# Side-chain replacements in a nanobody against a Nitratireductor response regulator

The target was a response regulator from Nitratireductor, possibly just one domain of it. The site combined a helical surface of hydrophobic and acidic side chains with a neighbouring loop. All structures and changes in binding described here were computed rather than measured.

Target sequence: MKQKLLDGLQIMLVEEEALIAMDMEQLCYDNGAARVVTFGTLSSAAAHAATASVDAAILDIRLQGQWATELGHTLAARQVPFIFATSYTDAEPIFTEFPGAIIVPKPYSDTELMQALVQATRTVRSRESS

Starting nanobody, numbered sequentially like the target: QVQLQESGGGLVQAGDSLRLSCAASGRTDSIKTMGWFRQAPGKEREFVAGILWSGSITHYADFVKGRFTISRDNVKNTVYLQMNSLKPEDTAVYYCAARGYLYRDDPSRYASYWGQGTQVTVSS

Here is the predicted structure of the unmutated complex.
């Protein structure tokens, strides 16, 4: 039986556009995610990221005119793998704060998004094994 | 290239019901999701309800509180918003939106499509 890319994982999504968030959520479930929790605001996402069990996350770079840098730092401090899925235009501050982060520019394919997320999990797992 | 045409808006009284329709045409086989948004004067556009095309899975904004129902008719390529127990706060221009694949043979890219909107006015 073929094992799915996100089999059994708990996924966190941070996306303010509701139709995009619905697409992402279903894509994660189609790839085997056990749970997907979706946030449209930075404040609700930050509360979840601080304490909840999260195996991987997909973040927009900017929500409600605010940068997701603090959320990214919270996830990084907890060694939660994450990717940014975003428009390229305003990414400069994120590139400076997260050199080496995987960034998926919009528009993206389902395959590109899922492969990026899996790659991020492998990178964190490699550091843990050393 | 998807075109969206809303209909069914109008002037009603508080407590009334109204059914909005959104007919999709063009490359409707590329549609992945459809939904309704609204914009009241002086406010930002906000999500109301959405539906996944393939699975009929639905999502609603919290303010809906079970008063609105989104549904679809795949034969007519039409999405409906049944709005019950309308309140003056529901007064807005309601926009139909769709997200779909940009190219017929390449599901790697998406585009968003918007209707022109239909006015709903709920008097007290």

Initially, the binder's framework residues F37 and F47 rested on target L19 and A18, while CDR2 residues L52 and H59 covered target Q26 and M22. Binder K32 and R99 formed salt bridges with target D110 and D23, respectively, and CDR3 reached the target loop at P107 and S109.

## K32F and Y110V

With K32F in CDR1 and Y110V in CDR3, predicted binding was reduced, and the starting design remained the running best. The lysine's salt bridge and the tyrosine's hydrogen bond had both gone to target D110, and neither new side chain could supply such a bond. The variant could not be placed reliably, so its contacts were unknown.

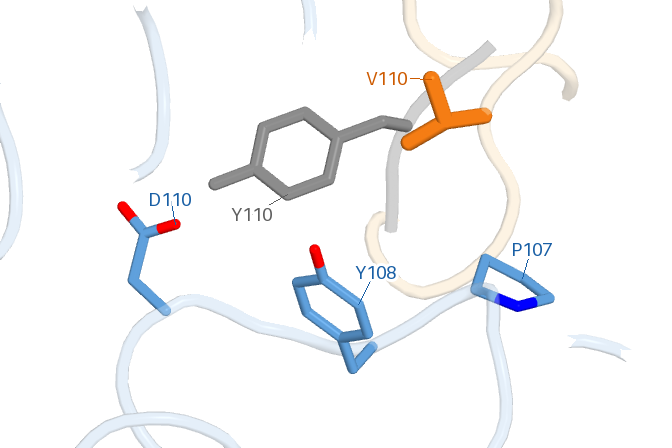
Y110V is shown near target P107, Y108 and D110, with the old side chain gray, the new one orange and target residues blue. Only one of the repeated predictions is pictured each time, with dashes for its possible hydrogen bonds; the discussion ignores those that don't recur across predictions.

## K32R and Y110I

K32R and Y110I were predicted to strengthen binding greatly, and both were carried forward. Arginine formed salt bridges with target D23 and D110, where lysine had bridged only to D110, plausibly because its broad charged group could span both acids. Isoleucine gave up the tyrosine's bond to D110, but its backbone hydrogen-bonded to that of target Y108. Neither replacement could be credited alone.

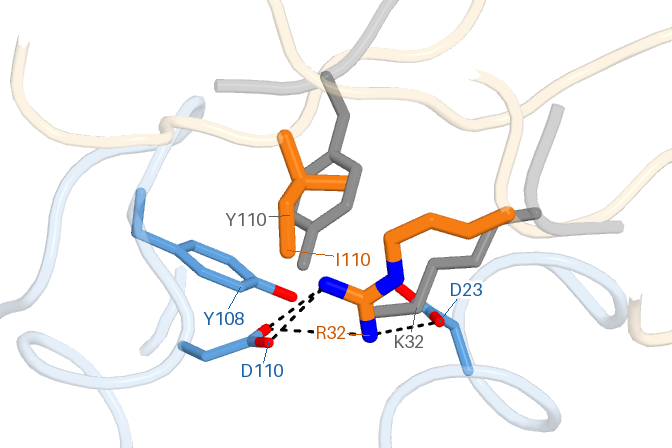
Y110I and K32R are shown with target D23, Y108 and D110.

## R109S

R109S in CDR3 made predicted binding much weaker and was dropped. In the running best, this arginine lay against target P107 and Y108 and formed a salt bridge with E112. Serine kept no steady contact, and binder I110 lost its backbone bond as well. The arginine's length and charge probably helped hold CDR3 against the loop.

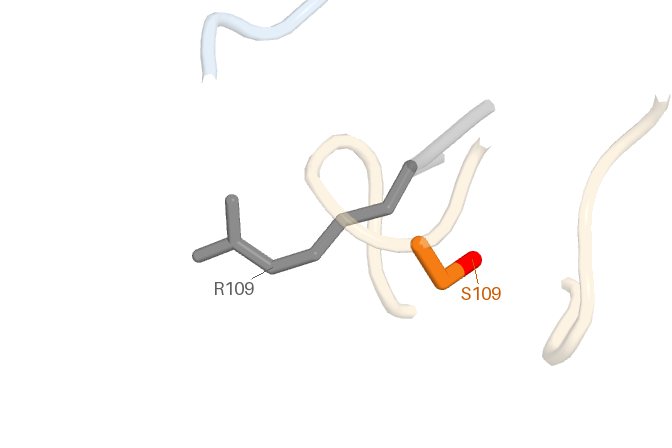
R109S is shown with the old binder laid onto the new pose, and no target residue near enough to draw.

## L52I, S56P and S108Y

Predicted binding improved with L52I and S56P in CDR2 and S108Y in CDR3, making this variant the running best. Position 52 still packed against target M22 and Q26, position 56 had no steady contact, and position 108 still only grazed the target. Binder R32 and T33 gained packing on target D23. Proline may have stiffened CDR2, but the contributions could not be separated.

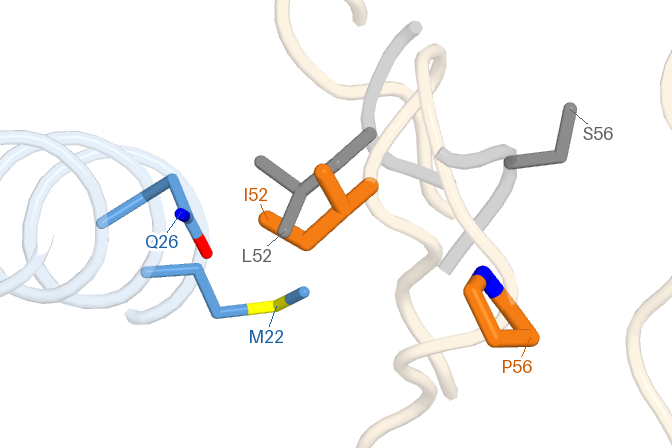
L52I and S56P are shown with target M22 and Q26.

## M34V

M34V in CDR1 reduced predicted binding and was not kept. Both side chains merely brushed target L19. Elsewhere, binder H59 gained a hydrogen bond to target E25, while binder F37, R99 and R109 lost packing on target E17, D23 and P107, respectively, suggesting an indirect effect.

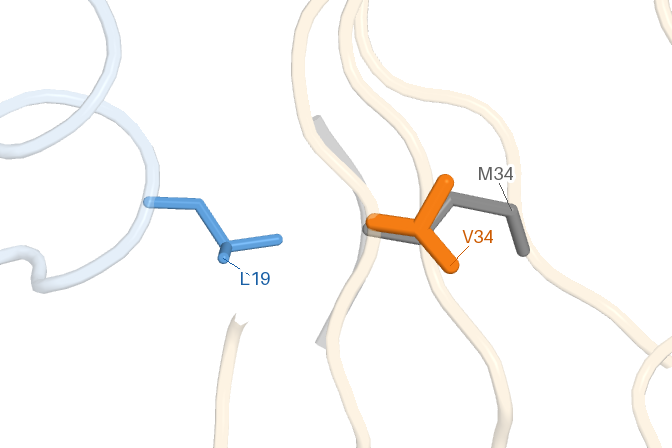
M34V is shown with target L19.

## T33S

The variant carrying T33S in CDR1 had stronger predicted binding and became the running best. Threonine had packed against target L19 and D23, whereas serine hydrogen-bonded to D23. The pose shifted, bringing binder I57 onto target E25, Q26 and Y29, although binder R32 lost its salt bridge to D23. Removing the methyl group may have let the hydroxyl and CDR2 settle more favorably.

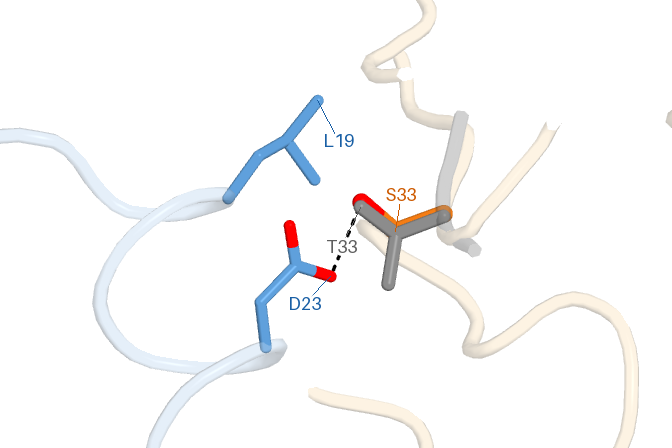
T33S is shown with target L19 and D23.

## I51M

Predicted binding was far weaker with I51M in CDR2, so isoleucine stayed. Either residue made only marginal contact with target M22, and binder Y108 lost its packing on target P107. These contacts did not explain so large a change.

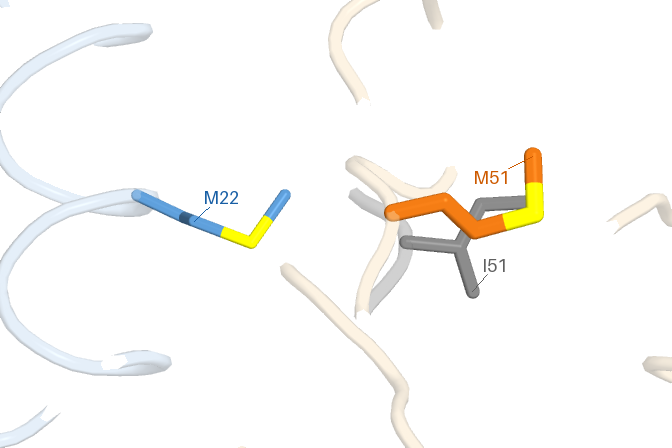
I51M is shown with target M22.

## T58V and H59N

Together, T58V and H59N in CDR2 were predicted to weaken binding and were set aside. Position 58 stayed at the fringe of target M22. Asparagine retained the histidine's packing on M22 but lost both packing and a hydrogen bond with target E25, a possible cost that this pair did not isolate.

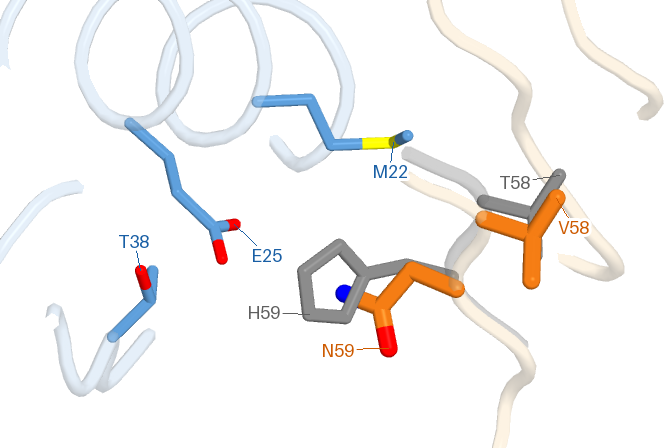
H59N and T58V are shown with target M22, E25 and T38.

## I57K

I57K in CDR2 left predicted binding essentially unchanged, and the running best stood. Lysine only skimmed target E25 and Q26, giving up the isoleucine's packing there and on Y29 without forming a salt bridge. Binder H59 and Y101 lost hydrogen bonds, but gains elsewhere, including a salt bridge from binder R109 to target E112, may have compensated.

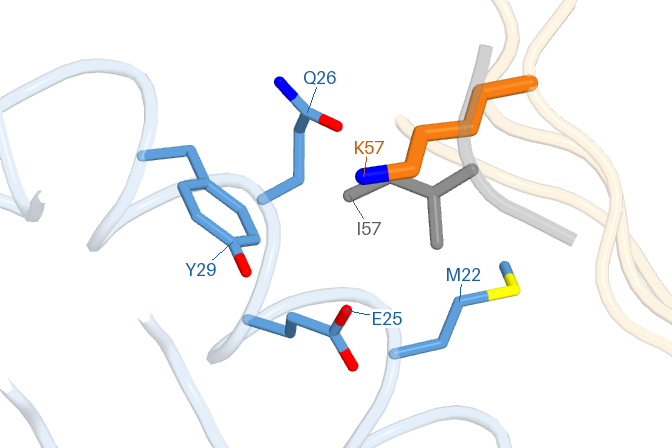
I57K is shown with target M22, E25, Q26 and Y29.

## I57S and H59T

With I57S and H59T, predicted binding was again about the same, and neither was adopted. Serine lost the isoleucine's packing, while threonine kept contact with target M22 but not E25. Binder R109 gained packing on target Y108 and a hydrogen bond to the backbone of target P107. The bond to E25 thus appeared dispensable when other contacts adjusted.

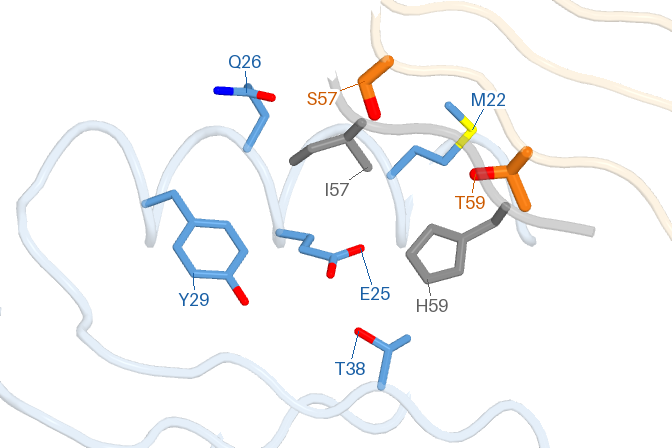
I57S and H59T are shown with target M22, E25, Q26, Y29 and T38.

## S33N, Y101A and Y108H

Combining S33N with the CDR3 replacements Y101A and Y108H sharply reduced predicted binding, and all were discarded. Asparagine traded the serine's bond to target D23 for packing and a backbone hydrogen bond at L19. Alanine lost the tyrosine's bond to target D110. Binder Y108 had by then settled against target P107, Y108, S109 and E112, but histidine hardly reached the loop. Binder I57 also lost its packing, and new salt bridges from binder R32 and R109 apparently could not compensate.

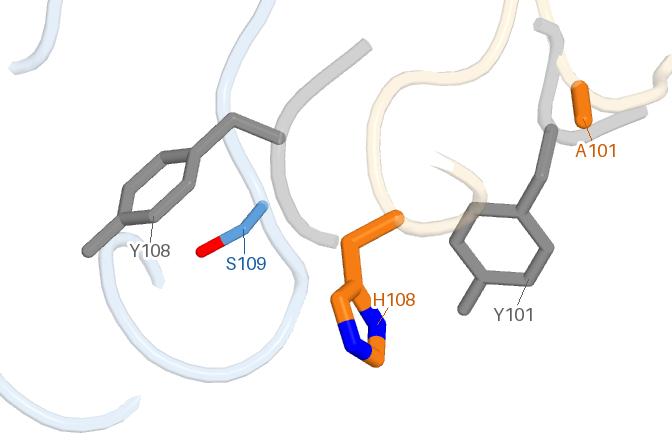
Y108H and Y101A are shown near target S109, with the old binder laid onto the new pose.

## P56W, Y101H and Y108F

P56W, Y101H and Y108F gave weaker predicted binding, leaving the running best in place. Tryptophan, like proline, scarcely met target Q26. Histidine lost the bond to target D110, and phenylalanine made no steady contact. An aromatic ring alone therefore seemed insufficient at these CDR3 positions, though neither replacement was tested separately.

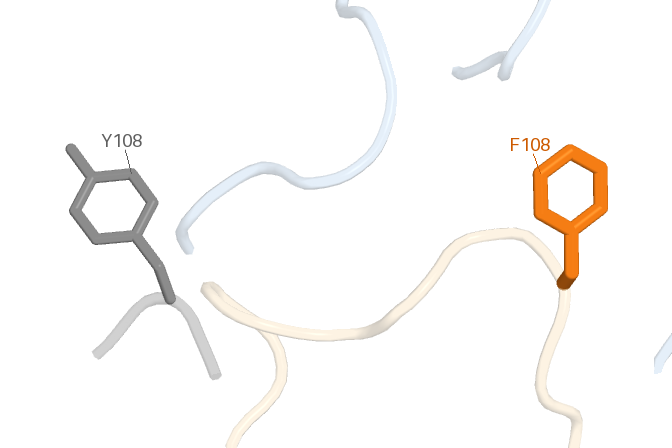
Y108F is shown with the old binder laid onto the new pose, and no target residue within drawing range.

## R32K, S33T and G35S

For R32K, S33T and G35S in CDR1, predicted binding was greatly reduced, and none was retained. No dependable pose emerged to show what became of the arginine's salt bridge to target D110 or the serine's bond to D23. The first two replacements restored starting residues, so crowding at position 35, near target L19, was a plausible but unproven cause.

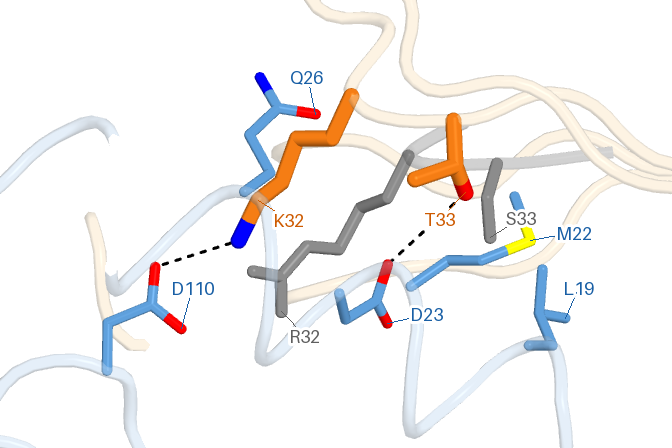
R32K and S33T are shown with target L19, M22, D23, Q26 and D110.

## M34V alongside S33

Applied to the running best, M34V improved predicted binding and was carried forward. Both side chains again only brushed target L19, so the contacts offered no explanation. The background differed from the earlier attempt only by T33S, suggesting that the effect of valine depended on its neighbour or on the shifted pose.

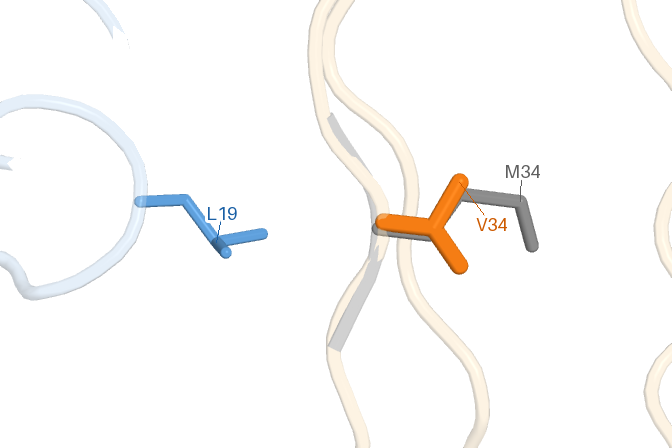
M34V is shown beside target L19.

## S33F, G55K and I57L

S33F, with G55K and I57L in CDR2, was predicted to weaken binding severely, and the running best was kept. Previously, serine had bonded to target D23, glycine had grazed Q26, and isoleucine had covered E25, Q26 and Y29. The variant's placement was too uncertain to assign contacts. Phenylalanine may have been too bulky and nonpolar beside D23, but the other replacements could also have contributed.

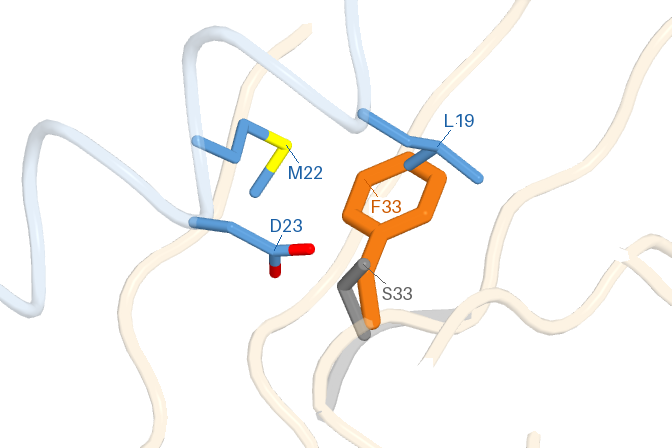
S33F is shown near target L19, M22 and D23, with the variant laid onto the earlier design's pose.

## What the predictions favored

The best design overall carried K32R, T33S, M34V, L52I, S56P, S108Y and Y110I. Its interface was modelled with confidence, and its predicted binding was far stronger than at the start.

Final sequence: QVQLQESGGGLVQAGDSLRLSCAASGRTDSIRSVGWFRQAPGKEREFVAGIIWSGPITHYADFVKGRFTISRDNVKNTVYLQMNSLKPEDTAVYYCAARGYLYRDDPYRIASYWGQGTQVTVSS

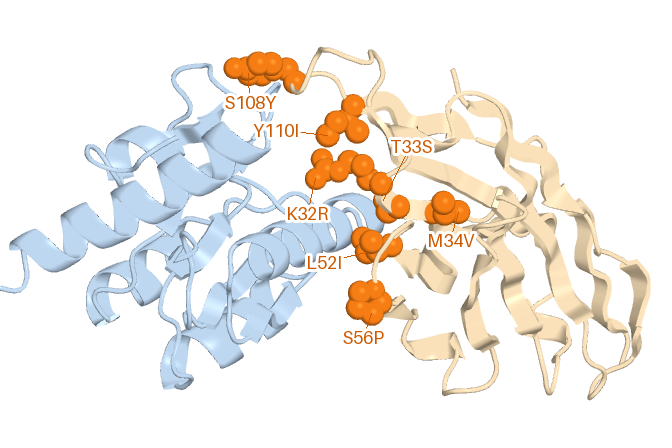
The whole final complex is shown with the target pale blue, the binder pale orange and side chains differing from the start as orange spheres.

The predictions favored positive charge and hydrogen-bond donors facing the target's acids. Binder R32 and Y101 met target D110, while binder R99 and a small hydroxyl side chain at position 33 met D23. Binder Y108 lay along the target loop and hydrogen-bonded to E112. Arginine was preferred to serine at binder position 109, although its contacts varied between models.

On the helical surface, the favored design placed binder F37 and F47 over target L19 and A18, and I52 over M22 and Q26. Binder positions 57 and 59 tolerated some polar replacements, and valine at 34 was favored only alongside S33.

The clearest replacements to avoid were R109S and I51M. Combined variants also argued, less directly, against enlarging binder positions 33 or 35, removing the charge at 32, or giving up the tyrosines at 101 and 108.